Nanobody substitutions against a Thioclava PqqD family protein

The target was a PqqD family protein from Thioclava.

Target sequence: MNAMSQYRVRSECVACPYGDGVAILDLNSNAYFSLDSIGAIVWNLLGDEKSVEEIIDTISGAYSVPRDTVAEDVSVLLTDLHENGLVEAS

Starting nanobody, numbered sequentially: EVQLLESGGGEVQPGGSLRLSCAASGFTFRFHAMSWYRQAPGKQREWVSTISLDGSTDYAESVKGRFTISRDNAKNTLYLQMSSLRAEDTAVYYCAKGRLGESGPSESSFDYWGQGTLVTVKP

Computed backbone of the complex, before any changes:
């Protein structure tokens, strides 16, 4: 069963390019979060309202990594972003 | 299971050099930022250096110009070349694995840690 929780970026969080990735500011808490190039792909696709399944497919295809490996790693990242208040369940 | 095994520590005179290694297994090494941290006796653990999946590097100000982080994705190994060592570099050095997409330097971005290797710089 591949039913994945879905997420969207919170509107109070703004991102700007930083190195090969992005830096994210939570306007409510003034907390700062940094993502590398893969994390930026995840963030930007969430901002484009893509599903978690689409994000996994994009990363798996771009980096030629088994989908199940990418799914596990993306799930861990999304959980961490959610716990830090950067994304919300949708 | 994720495993990180540091090696290469030892005793060295001031001004000397050491090369630390961290053998990694149980994850897709090339996709994760990797870091070195260190902890001197009685001190808080401090960030030393991070290398991103793309090979970009960053260093704590106290080690810039003396330490070089590198990675060999074919061997799943992280390295720290330390030169011009000082007594204040004495510490247990830890290898740390970043979560996919996270690069620190905050410790909260790193979810697995090795047991450490001791570097002692004689006074």
């Amino acid at each position: 069963m591949n039913a994945m929780s879905q997420y969207r970026v919170r509107s109070e969080c703004v991102a700007c390019p930083y190195g090969d990735g992005v830096a994210i500011l939570d306007l409510n808490s003034n907390a700062y979060f940094s993502l590398d190039s893969i994390g930026a792909i995840v963030w930007n696709l969430l901002g484009d309202e893509k599903s978690v399944e689409e994000i996994i497919d994009t990363i798996s295809g771009a980096y030629s990594v088994p989908r199940d490996t990418v799914a596990e790693d993306v799930s861990v990242l999304l959980t961490d972003l959610h716990e830090n208040g950067l994304v919300e369940a949708s | 299971e994720v495993q990180l095994l540091e090696s290469g520590g030892g005793e060295v005179q001031p001004g000397g050099s050491l090369r630390l290694s961290c053998a990694a297994s149980g994850f897709t090494f090339r996709f994760h930022a990797m870091s070195w941290y260190r902890q001197a006796p009685g001190k808080q653990r401090e960030w030393v250096s991070t290398i991103s999946l793309d090979g970009s590097t960053d260093y704590a100000e106290s080690v810039k110009g003396r330490f070089t982080i590198s990675r060999d994705n074919a061997k799943n190994t992280l390295y720290l070349q330390m030169s011009s060592l000082r007594a204040e570099d004495t510490a247990v050095y830890y290898c740390a694995k970043g979560r996919l997409g996270e690069s620190g330097p905050s410790e909260s971005s790193f979810d697995y840690w090795g047991q450490g290797t001791l570097v002692t710089v004689k006074p």

All structures and outcomes here were computed from predicted interfaces rather than measured.

Step 1. L100→M + G101→K, in CDR3, made predicted affinity far lower than the starting design's. L100 had rested against target I38 and D73, while G101 hydrogen-bonded backbone to backbone with target D36. The variant could not be placed reliably, so its contacts were unknown. Lysine may have crowded the close backbone approach, but neither substitution was tested alone.

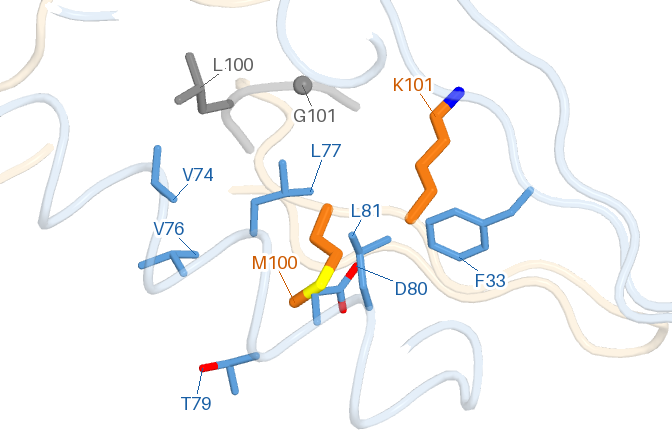
L100→M + G101→K laid onto the earlier pose near target V76, L77 and D80, with old side chains gray, new ones orange and target residues blue. Throughout, dashed lines are the polar contacts of just the one model drawn; some don't hold up in repeat predictions, and the text doesn't count them.

Step 2. With G101→N + E102→K, the modelled interaction got far weaker. Binder E102 had lain against target F33 and L77, near the like charge of D80. Reversing that charge could have relieved repulsion, but no dependable pose emerged, perhaps because asparagine could not fit where glycine had.

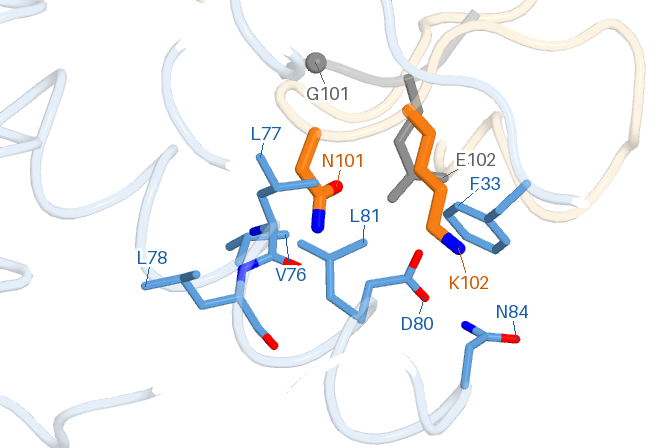
G101→N + E102→K overlaid on the earlier pose beside target F33, L77 and D80.

Step 3. E102→K alone left predicted affinity about the same, and the starting design remained the incumbent. Lysine formed a salt bridge with target D80 but gave up the contacts with F33 and L77, plausibly an even trade. This pointed to G101→N as the damaging substitution in step 2.

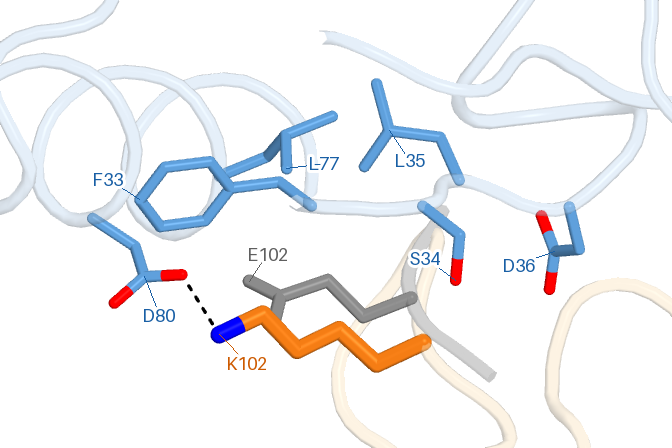
E102→K with target F33, L77 and D80.

Step 4. L100→I was level with the incumbent by the score and was not kept. Isoleucine retained target I38 and D73 and also reached the helical V76 and L77, while binder R99 lost its contact with V76. Either branched hydrocarbon apparently suited this patch.

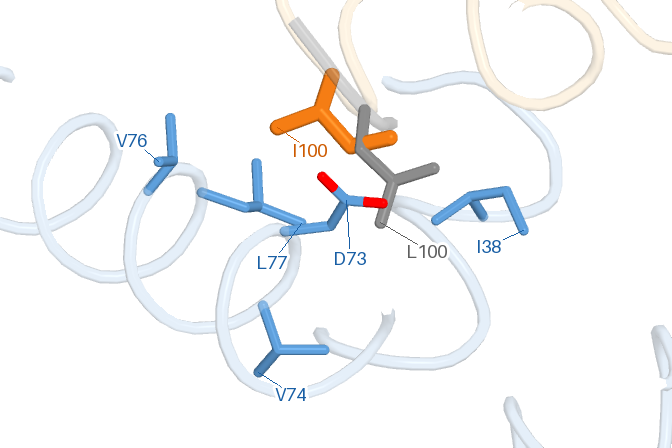
L100→I among target I38, D73, V76 and L77.

Step 5. L53→A + E102→Y was predicted to impair binding. In CDR2, L53 had covered target D36 and I38, whereas alanine made no lasting contact. Y102 left target F33 and L77 to lie against D80 and hydrogen-bond to N84. Lost hydrophobic contact at either position could have explained the decline.

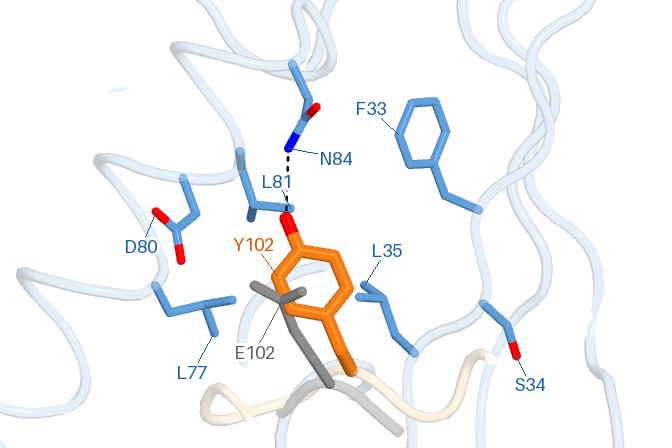
E102→Y near target F33, L77, D80 and N84.

Step 6. Predicted affinity was far lower after L100→Q, and no reliable binding pose was found. Glutamine put a polar amide where leucine had met target I38 and D73. Since isoleucine had been tolerated, the position probably needed a nonpolar side chain, which is less costly to remove from water.

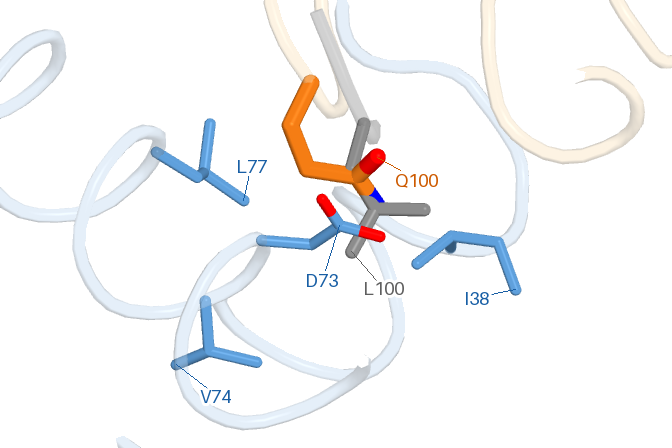
L100→Q beside target I38, D73 and L77.

Step 7. F31→W + G101→P was far inferior by the score and gave no trustworthy pose. F31, in CDR1, had sat against target Y63 and V65, where tryptophan may have been too bulky. Proline restricts the backbone and lacks an amide hydrogen, so it may have broken the pairing with target D36. The two effects could not be separated.

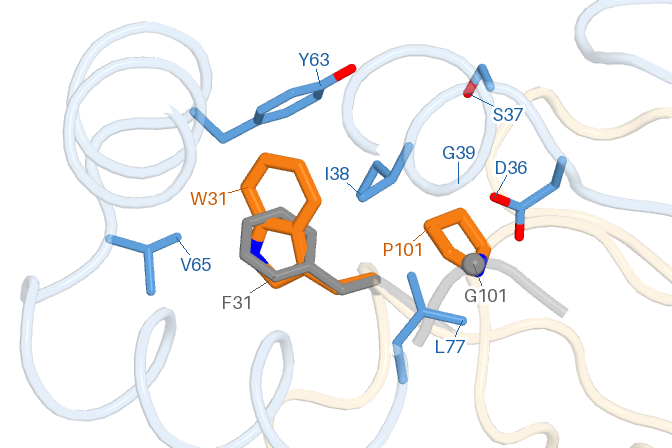
F31→W + G101→P superposed on the earlier pose, with target D36, Y63 and V65.

Step 8. S56→N + S103→T made the modelled interaction stronger, and this variant became the incumbent. Both serines had only grazed the target. N56, in CDR2, now hydrogen-bonded to target D20, while T103, in CDR3, lay against target D36 and bonded to S34 through both backbone and side chain. Binder D54 also gained a bond to the backbone of target S37. Either substitution, or both, could have supplied the benefit.

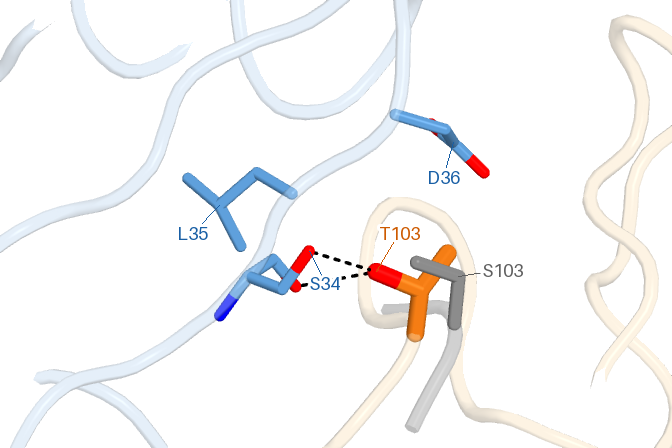
S103→T alongside target S34, L35 and D36.

Step 9. S109→Y was predicted to improve binding and was carried forward. This CDR3 serine had made no consistent contact, but tyrosine reached target F33 and S34 and hydrogen-bonded to the S34 backbone. A long aromatic side chain with a hydroxyl tip seemed well matched to a strand offering both nonpolar surface and a backbone partner.

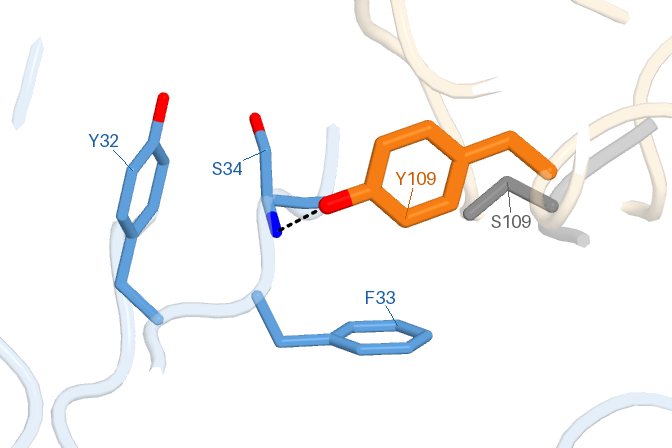
S109→Y next to target Y32, F33 and S34.

Step 10. R30→I + F31→E, in CDR1, lowered predicted affinity. R30 had only brushed target Y63 and V65 in the incumbent, and isoleucine held no contact. E31 kept target I38 but lost phenylalanine's contacts with Y63 and V65, and brought its negative charge near D73. Lost packing and repulsion were both plausible causes.

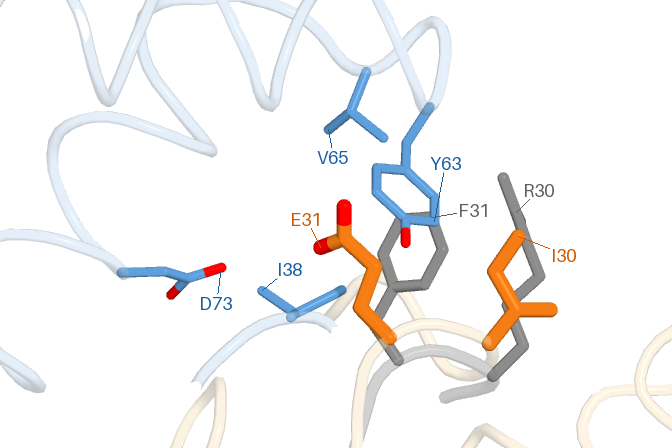
R30→I + F31→E with target I38, Y63, V65 and D73.

Step 11. The modelled interaction got weaker with R99→K + E102→L in CDR3. Lysine preserved arginine's contact with target V76 and its salt bridge with D80. Leucine still met target F33 and L77 and removed the like charge near D80. Binder Y109 lost its packing against target S34, but otherwise the contacts offered little explanation.

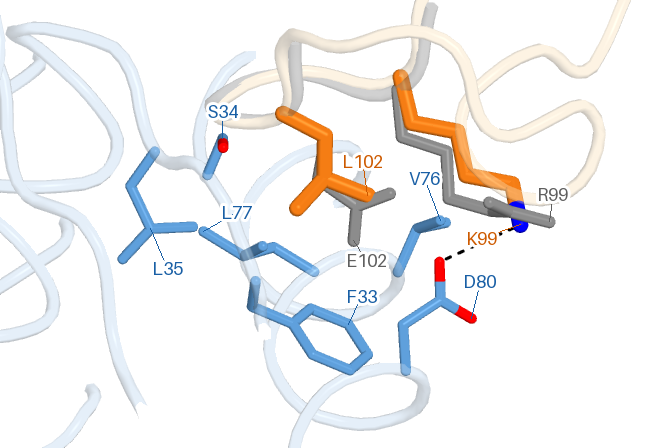
R99→K + E102→L near target F33, V76, L77 and D80.

Step 12. G101→E + Y109→N was predicted to impair binding severely. E101 lost the backbone bond to target D36 and sat against L77 and the like-charged D80, while N109 let go of the target strand. The nanobody shifted, bringing its T28 to target V65, T69 and D73 and taking its D54 off target D20 and S37. The new contacts apparently could not replace the old anchors.

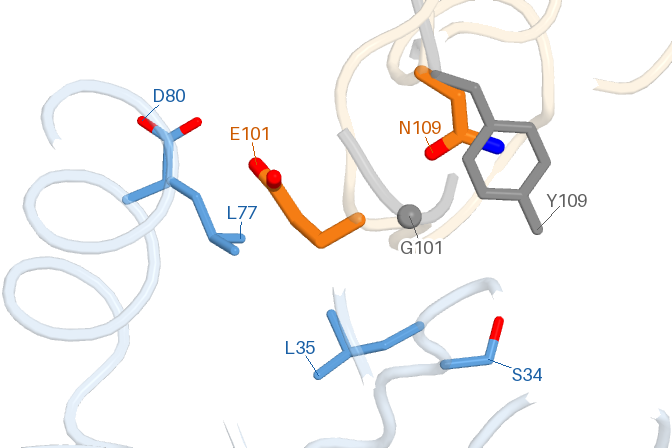
G101→E + Y109→N near target S34, L77 and D80, with the old binder laid onto the new pose.

Step 13. E102→L alone gave far lower predicted affinity. Leucine touched target F33, L35, D80 and L81 but no longer L77. Binder Y109 lost target F33 and its bond to the S34 backbone, and binder T103 rearranged its bonds to S34. Disturbing these neighbours may have outweighed the relief of repulsion, though it was unclear why the drop exceeded that in step 11.

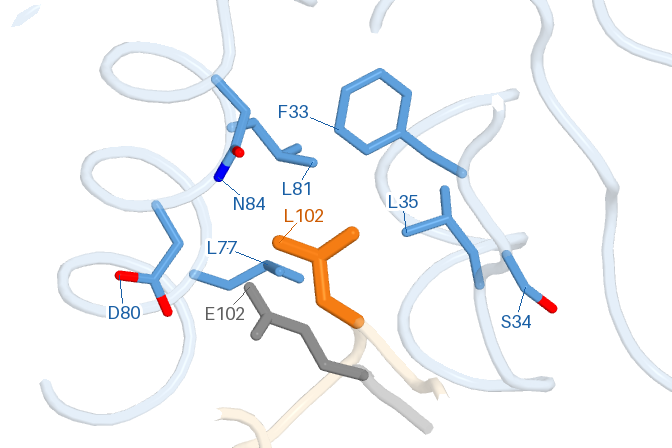
E102→L among target F33, L35, D80 and L81.

Step 14. F31→L + R99→K was superior by the score and became the incumbent. L31 kept target I38 and Y63 but released V65, and K99 held the same V76 contact and D80 salt bridge as arginine. Binder T103 lost one bond to target S34. These contacts did not explain the gain, and neither substitution could be credited alone.

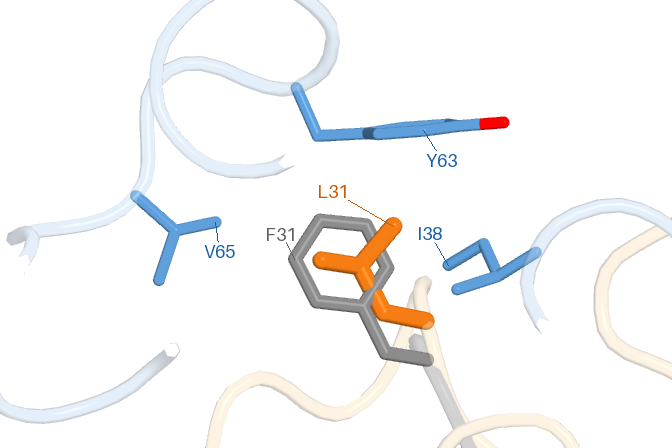
F31→L beside target I38, Y63 and V65.

Step 15. L53→A + T103→S weakened the modelled interaction. Alanine lost target I38 and only skimmed D36, while serine gave up threonine's backbone bond with target S34 and most of its contact with D36. Both smaller side chains probably loosened the fit, consistent with steps 5 and 8.

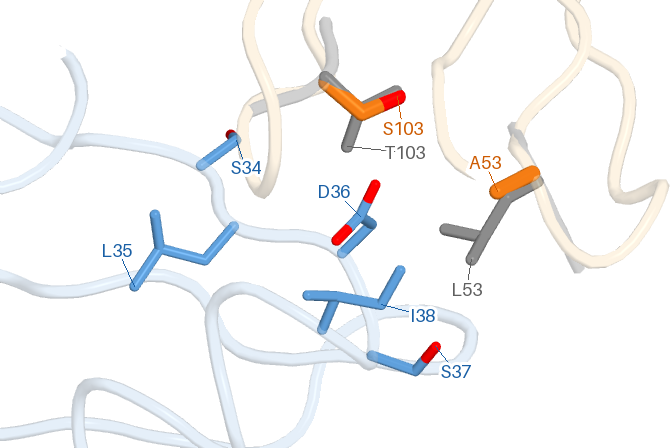
L53→A + T103→S with target S34, D36 and I38.

Step 16. R30→Q + L31→I made no appreciable difference to predicted affinity, so the incumbent stayed. Isoleucine met target I38 and Y63 as leucine had. Glutamine dropped arginine's hydrogen bond to the backbone of target Y63, suggesting that this bond contributed little.

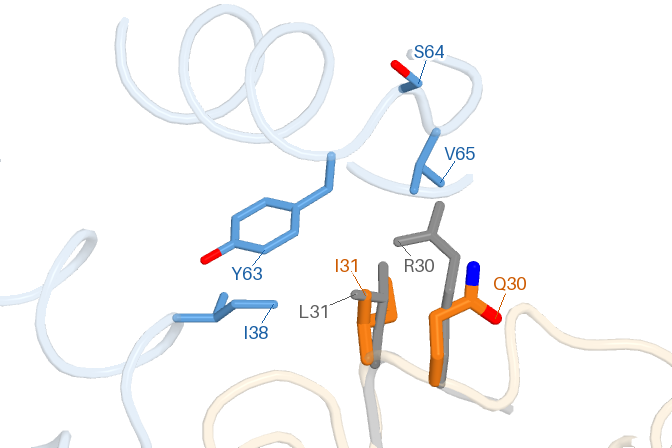
R30→Q + L31→I near target I38, Y63 and V65.

The best design came from step 14, carried F31→L + S56→N + R99→K + S103→T + S109→Y, and had a confidently modelled interface with far higher predicted affinity than the start.

Final sequence: EVQLLESGGGEVQPGGSLRLSCAASGFTFRLHAMSWYRQAPGKQREWVSTISLDGNTDYAESVKGRFTISRDNAKNTLYLQMSSLRAEDTAVYYCAKGKLGETGPSESYFDYWGQGTLVTVKP

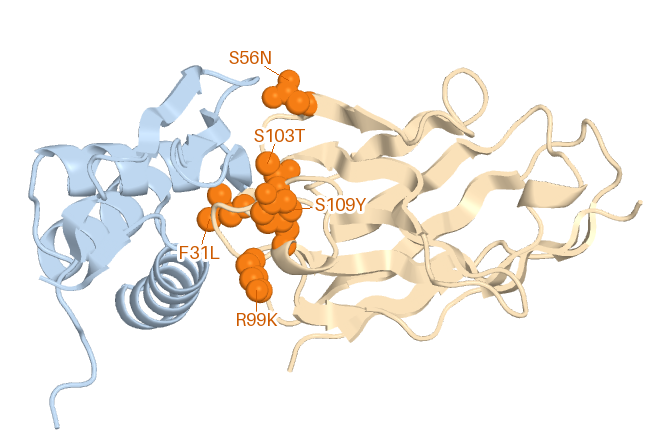
The final complex, with the target pale blue, the binder pale orange and side chains that differ from the start as orange spheres.

The predictions favored a CDR3 that joined the target's strand at F33 and S34 to its helical surface from D73 to D80. That meant a positive side chain at binder position 99 for target D80, leucine or isoleucine at 100 against target I38, and glycine at 101 for backbone pairing with target D36. Along the strand they favored threonine at 103 and tyrosine at 109, the only substitution shown to help by itself. Glutamate and lysine served about equally at 102 in the starting design. Outside CDR3, the favored binder had a branched hydrophobic residue at 31 for target I38 and Y63, leucine at 53 over target D36 and I38, and D54 and N56 hydrogen-bonding to target S37 and D20, respectively.

The predictions argued most directly against glutamine at binder position 100 and leucine at 102. Every variant that replaced G101 also fared far worse, although each carried a second substitution. Alanine at 53 and an acidic residue at 31, close to target D73, looked worth avoiding too, on the evidence of paired substitutions only.